Client: The target is a lipase domain-containing protein from Brassicogethes aeneus, possibly just one domain of it: MSLTVLSAAICTLLGAENTAPPPTYSLDSGYYSVITNDRQLCPPVRDFEVTYYYYSRANTSNPKVLKINDDNLFTASGFDINLPTKIFVHGFTQMHTSIDAQGVKDAYLSTVDCNLILVDARVLFAGINYIAAAHNVVPLGEYTAKFVCWLVSKGMPLSSLELIGMSLGGQTVGIIGQSMQCGKPPKVVAYDPAGPLFTGLPIDERLDSTDGDLVIVIHSNQGFFGYPSNCGDVDFYINTNPYDQPGCHLVQYLLENSFDVVGYLFCSHNYSWRVAVYAIYHPTAFPARQCNSSAEYKEGKCDGNDLQYLGDTVTSSLVANYKVSRMHSIGEIYNYKLEIADFDMNCWRLLILL

My starting minibinder is: DDDDDDDETLDSDFIDLFIAYAEYVFAANYNNDGFGLSSFSESELDDAIDDDDDDDDDDDDTEAQRALRKFAKLLRAFRRFQRAAKRRQRRRR

In silico complex, binder last:
């Protein structure tokens, strides 16, 4: 069954009328609203709706809007062609104000003087129809690739570009990287790139290691909501249990998070960006061993292998030294938490809040 | 060695989870007090999750009881998808 036929069937089952009530919910403090969402449960064919929000140390809270081919907005934004540029793409149900996007923005602007762009694709990734949202990854990536190349034409150095994405946004930055006609991005980072509907697709329809000079993938929920296997040059696997990350146990999570059922479902998936954001502040917090599997890691067979740190200390020269074997870096977050604290939610909250 | 062919096909357990998710989200009040789920004890939540999947059409139920059933149905679908995903991951080794 094709994805198009299945999407139409799902829309029929869920009600295709524009009269369906828009869902709203709040997680953590991030959230979305679909109250005015024209992409309702079952999208009509529409032009893509994407907004690019520019942040810098001069405007960490009040972003400027950029639009492809709009030189007046570019000039008014204060975009600094002498600074590196980071672009973040959110995932399903999210928007540029969601806690992952804001967390990445805050972490980078406090540690790096950079241009930081949050892509807002809330309409394309609306929270009711995942199948429709997954279908929008390629068009969003192709459109954003044109935006990036327009920035290059305005003087943005391609050599300093980093693309970052969570979940569907992780797949999207792969499509951006492979679609850019102005050259390949030097760095692409994906936080638990989406698995459902992407597993087994050809590489021109998903993230893979050819999409940038250095592709780093951080897995926390692989085989469930996350892509099940290696898809970058360096693949970090956080802990050894992708189905139940620390702080994601059902009853404790619900009682401590105001019965946020949706947050529970995606808790292990979201662990990826929480670890990655913490690592931006603390580059050596998450040591990982090169390892071929979780089983070999648990058996201690990787104890003598090379040590890497999850996050930004990985470089292209380091990757070149290990290109023949993909890195299965199983995060030592489990061991790190054992050494400094216990496994309860207090340890999890400290990790995220720092 | 079996008939492993479903990496490119849509998992029926994922579809069931997606439908149950959509039904829950449409029924839920926003800001997510879970339709009064906070009024249930830990043991009552566990009992509902472990219960048989019974399609209760009984209109005698309170809103809280209906919410508990929708929550439990969603979590059972989630656990089915998780088990299927875990089996699939093991077969790839």
């Amino acid at each position: 069954m094709s994805l198009t036929v299945l999407s139409a069937a799902i829309c029929t089952l869920l009600g295709a009328e524009n009269t369906a009530p828009p869902p709203t919910y709040s997680l953590d403090s991030g959230y979305y609203s679909v109250i005015t969402n024209d992409r309702q449960l079952c999208p009509p064919v529409r032009d893509f709706e994407v907004t690019y929000y520019y942040y810098s140390r001069a405007n960490t809270s009040n972003p400027k809007v950029l639009k492809i081919n709009d030189d007046n907005l570019f000039t008014a934004s204060g975009f600094d062609i002498n600074l590196p540029t980071k672009i973040f793409v959110h995932g399903f149900t999210q928007m540029h104000t969601s806690i992952d996007a804001q967390g990445v923005k805050d972490a980078y602007l406090s540690t790096v003087d950079c241009n930081l762009i949050l892509v807002d694709a809330r309409v394309l990734f609306a929270g009711i129809n995942y199948i429709a949202a997954a279908h929008n990854v390629v068009p969003l990536g192709e459109y954003t690739a044109k935006f990036v190349c327009w920035l290059v034409s305005k003087g943005m150095p391609l050599s300093s570009l980093e693309l970052i994405g969570m979940s569907l946004g992780g797949q999207t930055v792969g499509i951006i990287g492979q679609s850019m006609q102005c050259g390949k991005p030097p760095k692409v980072v994906a936080y638990d790139p989406a698995g459902p509907l992407f597993t087994g697709l050809p590489i021109d329809e998903r993230l893979d290691s050819t999409d940038g000079d250095l592709v780093i993938v951080i897995h926390s929920n692989q085989g469930f909501f996350g892509y099940p296997s290696n898809c970058g040059d360096v693949d970090f696997y956080i802990n050894t249990n992708p189905y139940d990350q620390p702080g994601c146990h059902l009853v404790q999570y619900l009682l401590e998070n105001s019965f946020d059922v949706v947050g529970y479902l995606f808790c292990s998936h979201n662990y990826s960006w929480r670890v990655a954001v913490y690592a931006i502040y603390h580059p050596t917090a998450f040591p990982a061993r090169q390892c071929n599997s979780s089983a070999e890691y648990k058996e201690g067979k990787c104890d003598g292998n090379d040590l890497q740190y999850l996050g930004d200390t990985v470089t292209s020269s380091l990757v070149a030294n290990y290109k023949v074997s993909r890195m299965h870096s199983i995060g030592e977050i489990y061991n790190y938490k054992l050494e400094i604290a216990d496994f309860d939610m207090n340890c999890w909250r400290l990790l995220i809040l720092l | 060695d079996d008939d492993d062919d479903d990496d490119e096909t849509l998992d029926s357990d994922f579809i069931d989870l997606f439908i149950a998710y959509a039904e829950y989200v449409f029924a839920a009040n926003y800001n997510n007090d879970g339709f009064g789920l906070s009024s249930f004890s830990e043991s009552e939540l566990d009992d509902a999750i472990d219960d048989d999947d019974d399609d209760d059409d009984d209109d005698d139920d309170t809103e809280a009881q209906r919410a508990l059933r929708k929550f439990a149905k969603l979590l059972r679908a989630f656990r089915r998808f998780q088990r299927a995903a875990k089996r699939r991951q093991r077969r790839r080794r």

What is the site like?

Consultant: It is largely hydrophobic. The binder's first helix meets target residues including Ile128, Tyr130 and Phe225, while its third lies against the target's helical Leu250, Tyr264 and Leu265 and its loop residues Phe224 and Tyr243. Every structure and outcome here is computed, with no binding measured. Each candidate mutates the template, meaning the best binder so far, and is compared with it.

Client: Consider alanine in place of Leu75. Does it raise, lower or preserve binding?

Consultant: It lowers predicted binding. Leu75, in the binder's third helix, rests against the target's Leu250 and Tyr264. With alanine there is no reliable pose, perhaps because a methyl group cannot reach that hydrophobic surface.

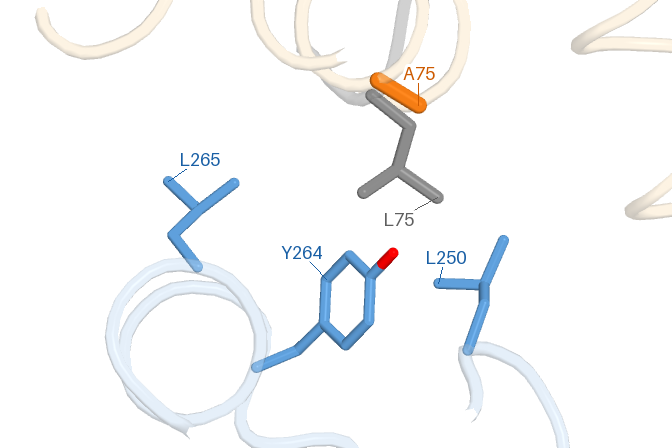
Alanine in place of Leu75 near target Leu250, Tyr264 and Leu265, with the old side chain gray, the new one orange and target residues blue. The close-ups each come from a single predicted structure, whose polar contacts are dashed; the description keeps to bonds found in a majority of the models.

Client: What's the verdict on valine in place of Leu74?

Consultant: Strongly unfavorable, with much weaker predicted binding. Leu74 touches target Leu265, and the valine candidate cannot be placed with confidence. Valine is also hydrophobic, but its shorter reach and poorer fit to helices may matter.

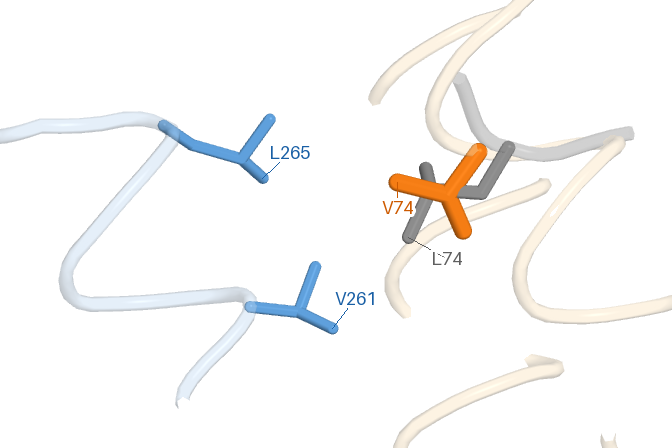
Valine in place of Leu74, near target Val261 and Leu265.

Client: Could valine in place of Tyr24, with glutamate in place of Phe26, boost affinity?

Consultant: No, predicted binding stays level. In the first helix, Tyr24 meets target Val261, and Phe26 meets target Ala20 and Ile128. Neither replacement keeps a steady contact, though binder Leu74 picks up Val261. Both rings seem dispensable, and the starting design remains the template.

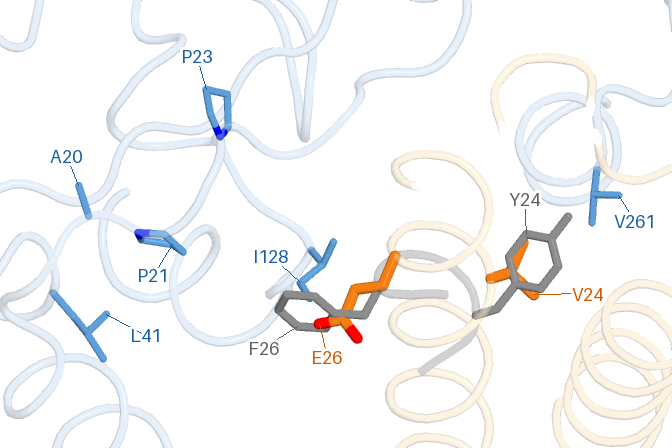
Valine in place of Tyr24 and glutamate in place of Phe26, with target residues including Ala20, Ile128 and Val261.

Client: Is a candidate with phenylalanine in place of Asp46 and arginine in place of Phe78 a stronger binder?

Consultant: No, it is predicted to be far weaker, and its pose is uncertain. Asp46, in the second helix, has no lasting target contact, whereas Phe78, in the third, sits against target Phe224, Phe225 and Leu265. A charge in that oily patch is a plausible cause, but the two mutations are not separated.

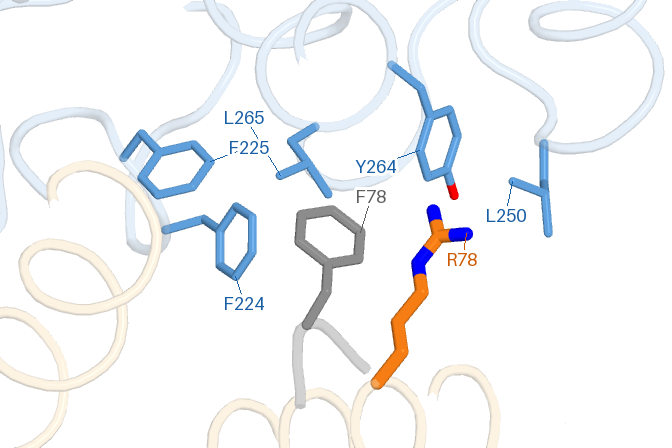
Arginine in place of Phe78, laid onto the template's pose near target Phe224, Phe225 and Leu265.

Client: Does alanine in place of Ser38, with serine in place of Ala85, improve binding?

Consultant: Yes, in the prediction, and this becomes the template. Binder loop position 38 touches target Phe259 either way. Ala85, in the third helix, only grazes target Gly223, Phe224 and Tyr243. Serine packs against both rings and hydrogen-bonds to Tyr243 and the Gly223 backbone. Binder Gln89 also reaches Gly223, while Gln82 loses its bond to the Tyr243 backbone. The added hydroxyl may explain the gain, though neither mutation is tested alone.

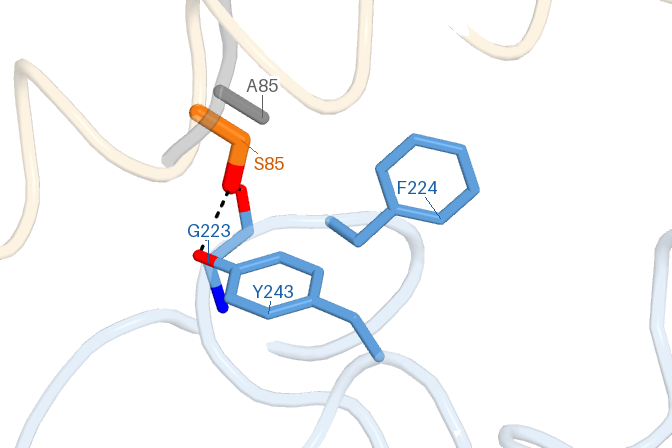
Serine in place of Ala85, near target Gly223, Phe224 and Tyr243.

Client: Does serine in place of Val25 weaken or strengthen the association?

Consultant: Neither, as modelled. In this template's first helix, Val25 leans on target Ile128, which serine only brushes. Binder Phe81 gains target Phe225, and binder Glu42 loses target Val251. Valine's contact appears to count for little, and the template stands.

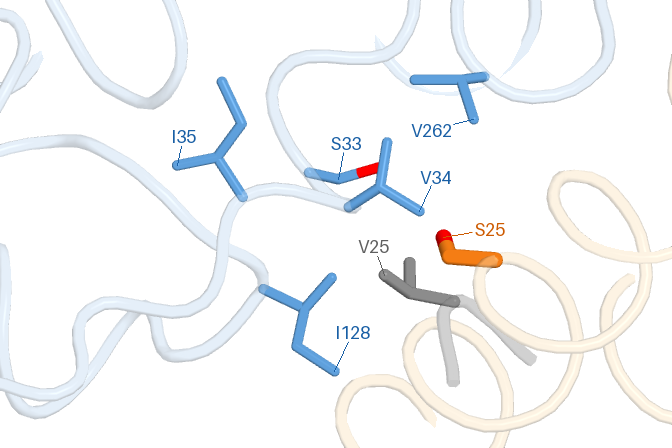
Serine in place of Val25, with target residues including Ile128 and Val262.

Client: Consider isoleucine in place of Phe78. What happens to binding?

Consultant: It is predicted to drop sharply. Phe78 now nestles among target Phe224, Phe225, Tyr264 and Leu265, and isoleucine yields no dependable pose. Hydrophobicity alone seems insufficient, as a branched chain lacks the ring's broad, flat face.

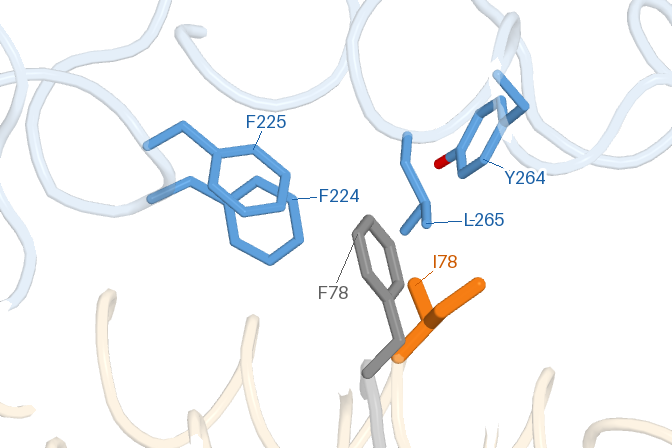
Isoleucine in place of Phe78, near target Phe224, Phe225, Tyr264 and Leu265.

Client: What's the verdict on leucine in place of Lys70 and tryptophan in place of Phe81?

Consultant: Unfavorable, with weaker predicted binding. Both are in the third helix, where position 70 makes no steady target contact either way. Phe81 touches target Phe224, and tryptophan adds Phe225, but the binder shifts. Despite some new contacts, its Phe78 loses Phe224 and its Ser85 loses the bond to Gly223. The larger ring may displace its neighbors, though leucine could contribute.

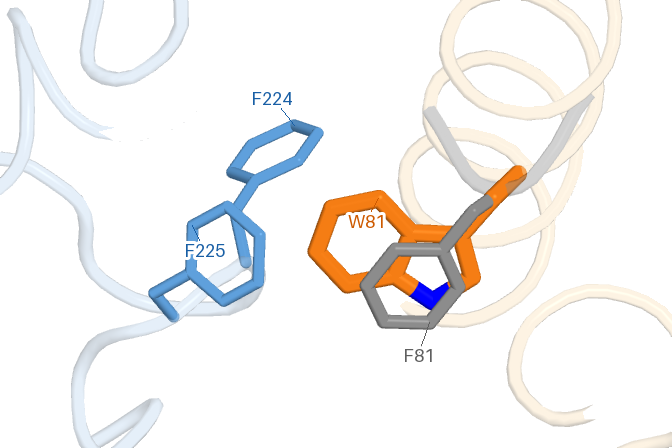
Tryptophan in place of Phe81, near target Phe224 and Phe225.

Client: Could asparagine in place of Gly36 boost affinity?

Consultant: Yes, the predicted boost is large, making this the new template. Neither residue at this binder loop position holds a target contact. Elsewhere, binder Phe71 gains target Leu250 and binder Leu75 loses target Tyr264, which hardly explains the gain. Asparagine is less flexible than glycine and might steady the loop beside Leu37, which touches target Phe259.

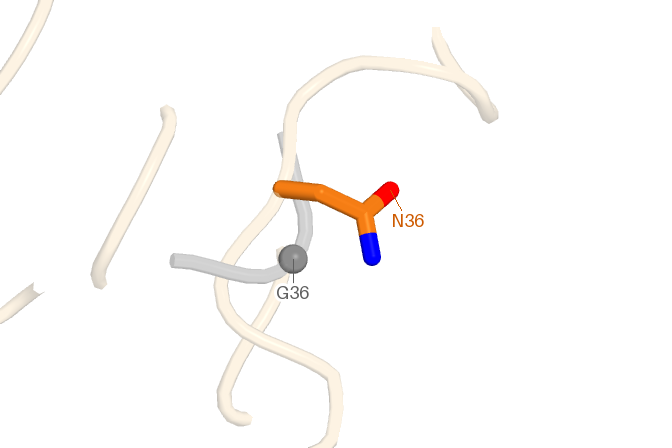
Asparagine in place of Gly36, with no target residue close enough to draw.

Client: Is a candidate with arginine in place of Asn29 and tyrosine in place of Phe81 a stronger binder?

Consultant: No, it is expected to be weaker. Position 29, in the first helix, has no steady target contact before or after. Tyrosine keeps phenylalanine's contact with target Phe224, hydrogen-bonds to its backbone and adds Phe225. Yet the pose moves, and binder Tyr21, Glu42 and Phe71 lose target Phe92, Val251 and Leu250, respectively. Either mutation could be responsible.

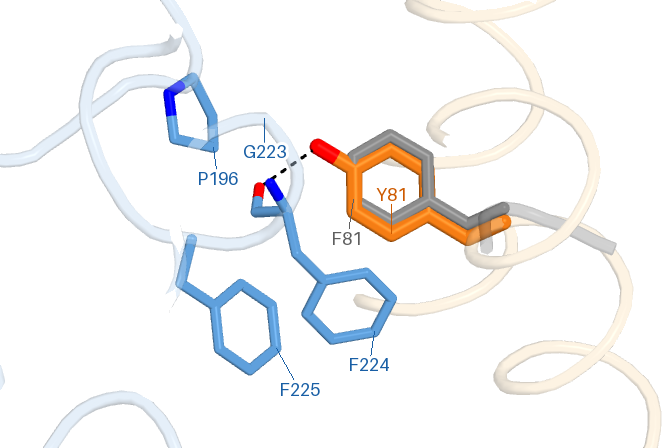
Tyrosine in place of Phe81, with target residues including Phe224 and Phe225.

Client: Does phenylalanine in place of Ile15, with methionine in place of Gln89, improve binding?

Consultant: No, the prediction is roughly neutral. Ile15, in the first helix, has no regular target partner, while phenylalanine reaches target Ile131 and Leu197. In the third helix, methionine keeps glutamine's packing against target Gly223 and Pro228 but loses its hydrogen bond to the Pro228 backbone. The changes may cancel, or both may be minor. The template is unchanged.

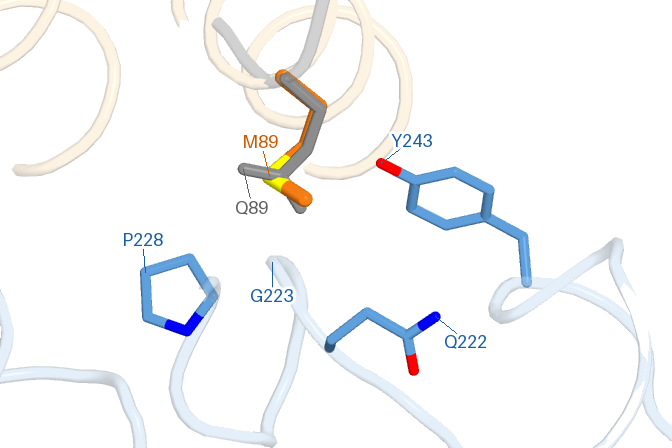
Methionine in place of Gln89, with target residues including Gly223 and Pro228.

Client: Does arginine in place of Asn29, on its own, weaken or strengthen the association?

Consultant: It weakens it greatly, as modelled. Again neither residue steadily touches the target, but the binder moves, and its Tyr24, Val25 and Glu42 lose target Val262, Ile128 and Val251, respectively. The effect looks indirect. Arginine could therefore account for the previous loss with Tyr81, so that tyrosine is not shown to be harmful.

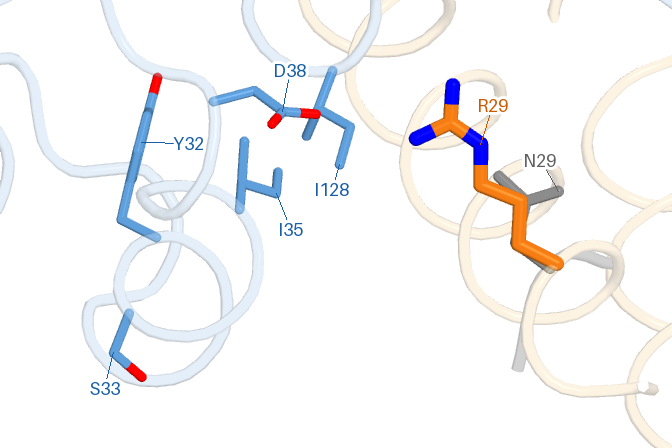
Arginine in place of Asn29, with target residues including Tyr32, Asp38 and Ile128.

Client: Consider methionine in place of Phe78. Where does that leave binding?

Consultant: Much lower, by prediction. Methionine touches the same target residues as phenylalanine does in this template: Phe224, Tyr264 and Leu265. However, the pose shifts, binder Phe71 loses target Leu250, and binder Gln89 trades its bond to the target's Pro228 backbone for one to Gln222. Taken with isoleucine, this suggests the patch needs a rigid aromatic ring.

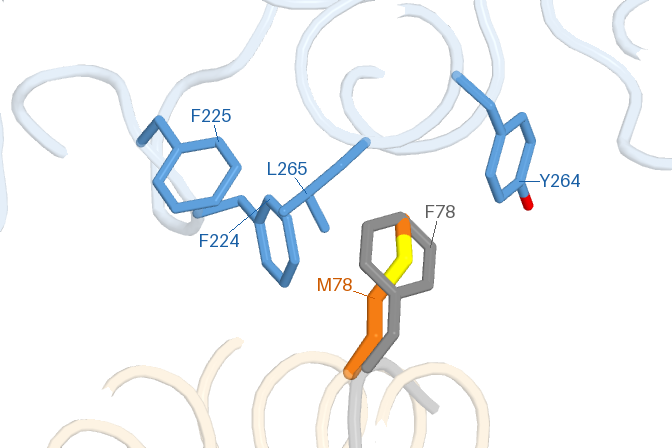
Methionine in place of Phe78, near target Phe224, Phe225, Tyr264 and Leu265.

Client: What's the verdict on tyrosine in place of Phe40?

Consultant: Unfavorable, with weaker computed binding. Neither ring at this binder loop position makes steady contact with the target. Still, the binder repositions, parting its Tyr21 from target Phe92 and its Phe71 from target Leu250. The hydroxyl might disturb the binder's own packing, though the contacts do not establish that.

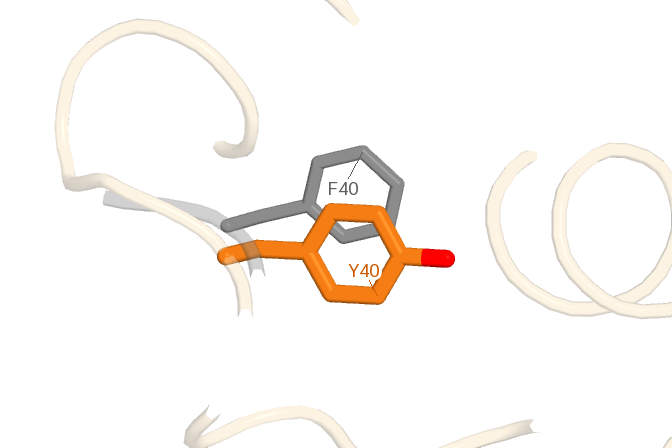
Tyrosine in place of Phe40, with the old binder laid onto the new pose and no target residue close enough to draw.

Client: Could methionine in place of Phe18, with asparagine in place of Ala77, boost affinity?

Consultant: No, predicted binding falls steeply, and no trustworthy pose emerges. Phe18, in the first helix, covers target Ile128, Asn129 and Tyr130, while Ala77, in the third, has no steady target contact. Losing the ring could be costly, but asparagine also suits helices less than alanine, so blame cannot be assigned.

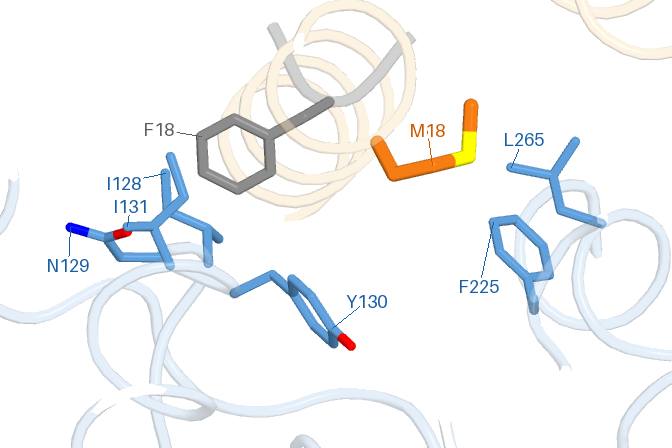
Methionine in place of Phe18, laid onto the template's pose near target residues including Ile128, Asn129 and Tyr130.

Client: Is a candidate with glutamate in place of Asp11 a stronger binder?

Consultant: No, it is predicted to be much weaker. Neither acid, in the loop before the binder's first helix, holds a target contact. The pose changes, with binder Phe18 gaining target Phe92 as Tyr21 loses it, and binder Tyr24 and Val25 leaving target Val262 and Ile128. Aspartate often caps the start of a helix, which glutamate does less well, but that explanation is conjecture.

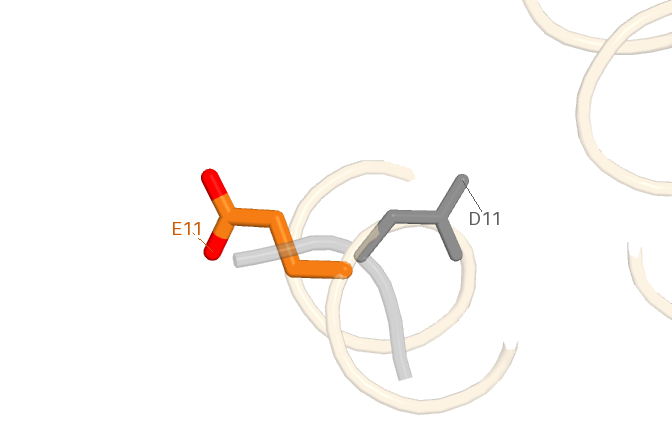
Glutamate in place of Asp11, with no target residue close enough to draw.

Client: Which design comes out best overall?

Consultant: The template carrying asparagine in place of Gly36, alanine in place of Ser38 and serine in place of Ala85. It is predicted to bind far better than the start, with a confidently modelled interface. Its sequence is: DDDDDDDETLDSDFIDLFIAYAEYVFAANYNNDGFNLASFSESELDDAIDDDDDDDDDDDDTEAQRALRKFAKLLRAFRRFQRASKRRQRRRR

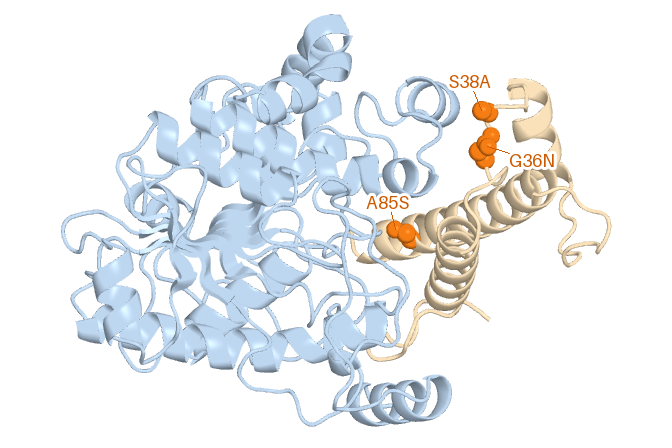
The whole final complex, with the target pale blue, the binder pale orange and side chains that differ from the start as orange spheres.

Client: So what does this target want from a binder?

Consultant: The predictions favor a hydrophobic third helix, with phenylalanine at 78 against target Phe224, Tyr264 and Leu265, and full-length leucines at 74 and 75 against target Leu265 and Leu250. On paired evidence, they also favor Phe18 over target Ile128 to Tyr130, and a small hydrogen-bonding serine at 85 beside target Gly223 and Tyr243, together with Ala38. Binder positions 24 to 26 look tolerant.

Away from direct contact, the predictions favor Asn36, Asp11, Asn29 and Phe40 in the binder. They argue against shortening the two leucines, putting a nonaromatic residue at 78, or placing arginine at 29. Extra contacts from larger rings bring no predicted gain in the combinations tried, and are best treated warily when the whole binder shifts with them.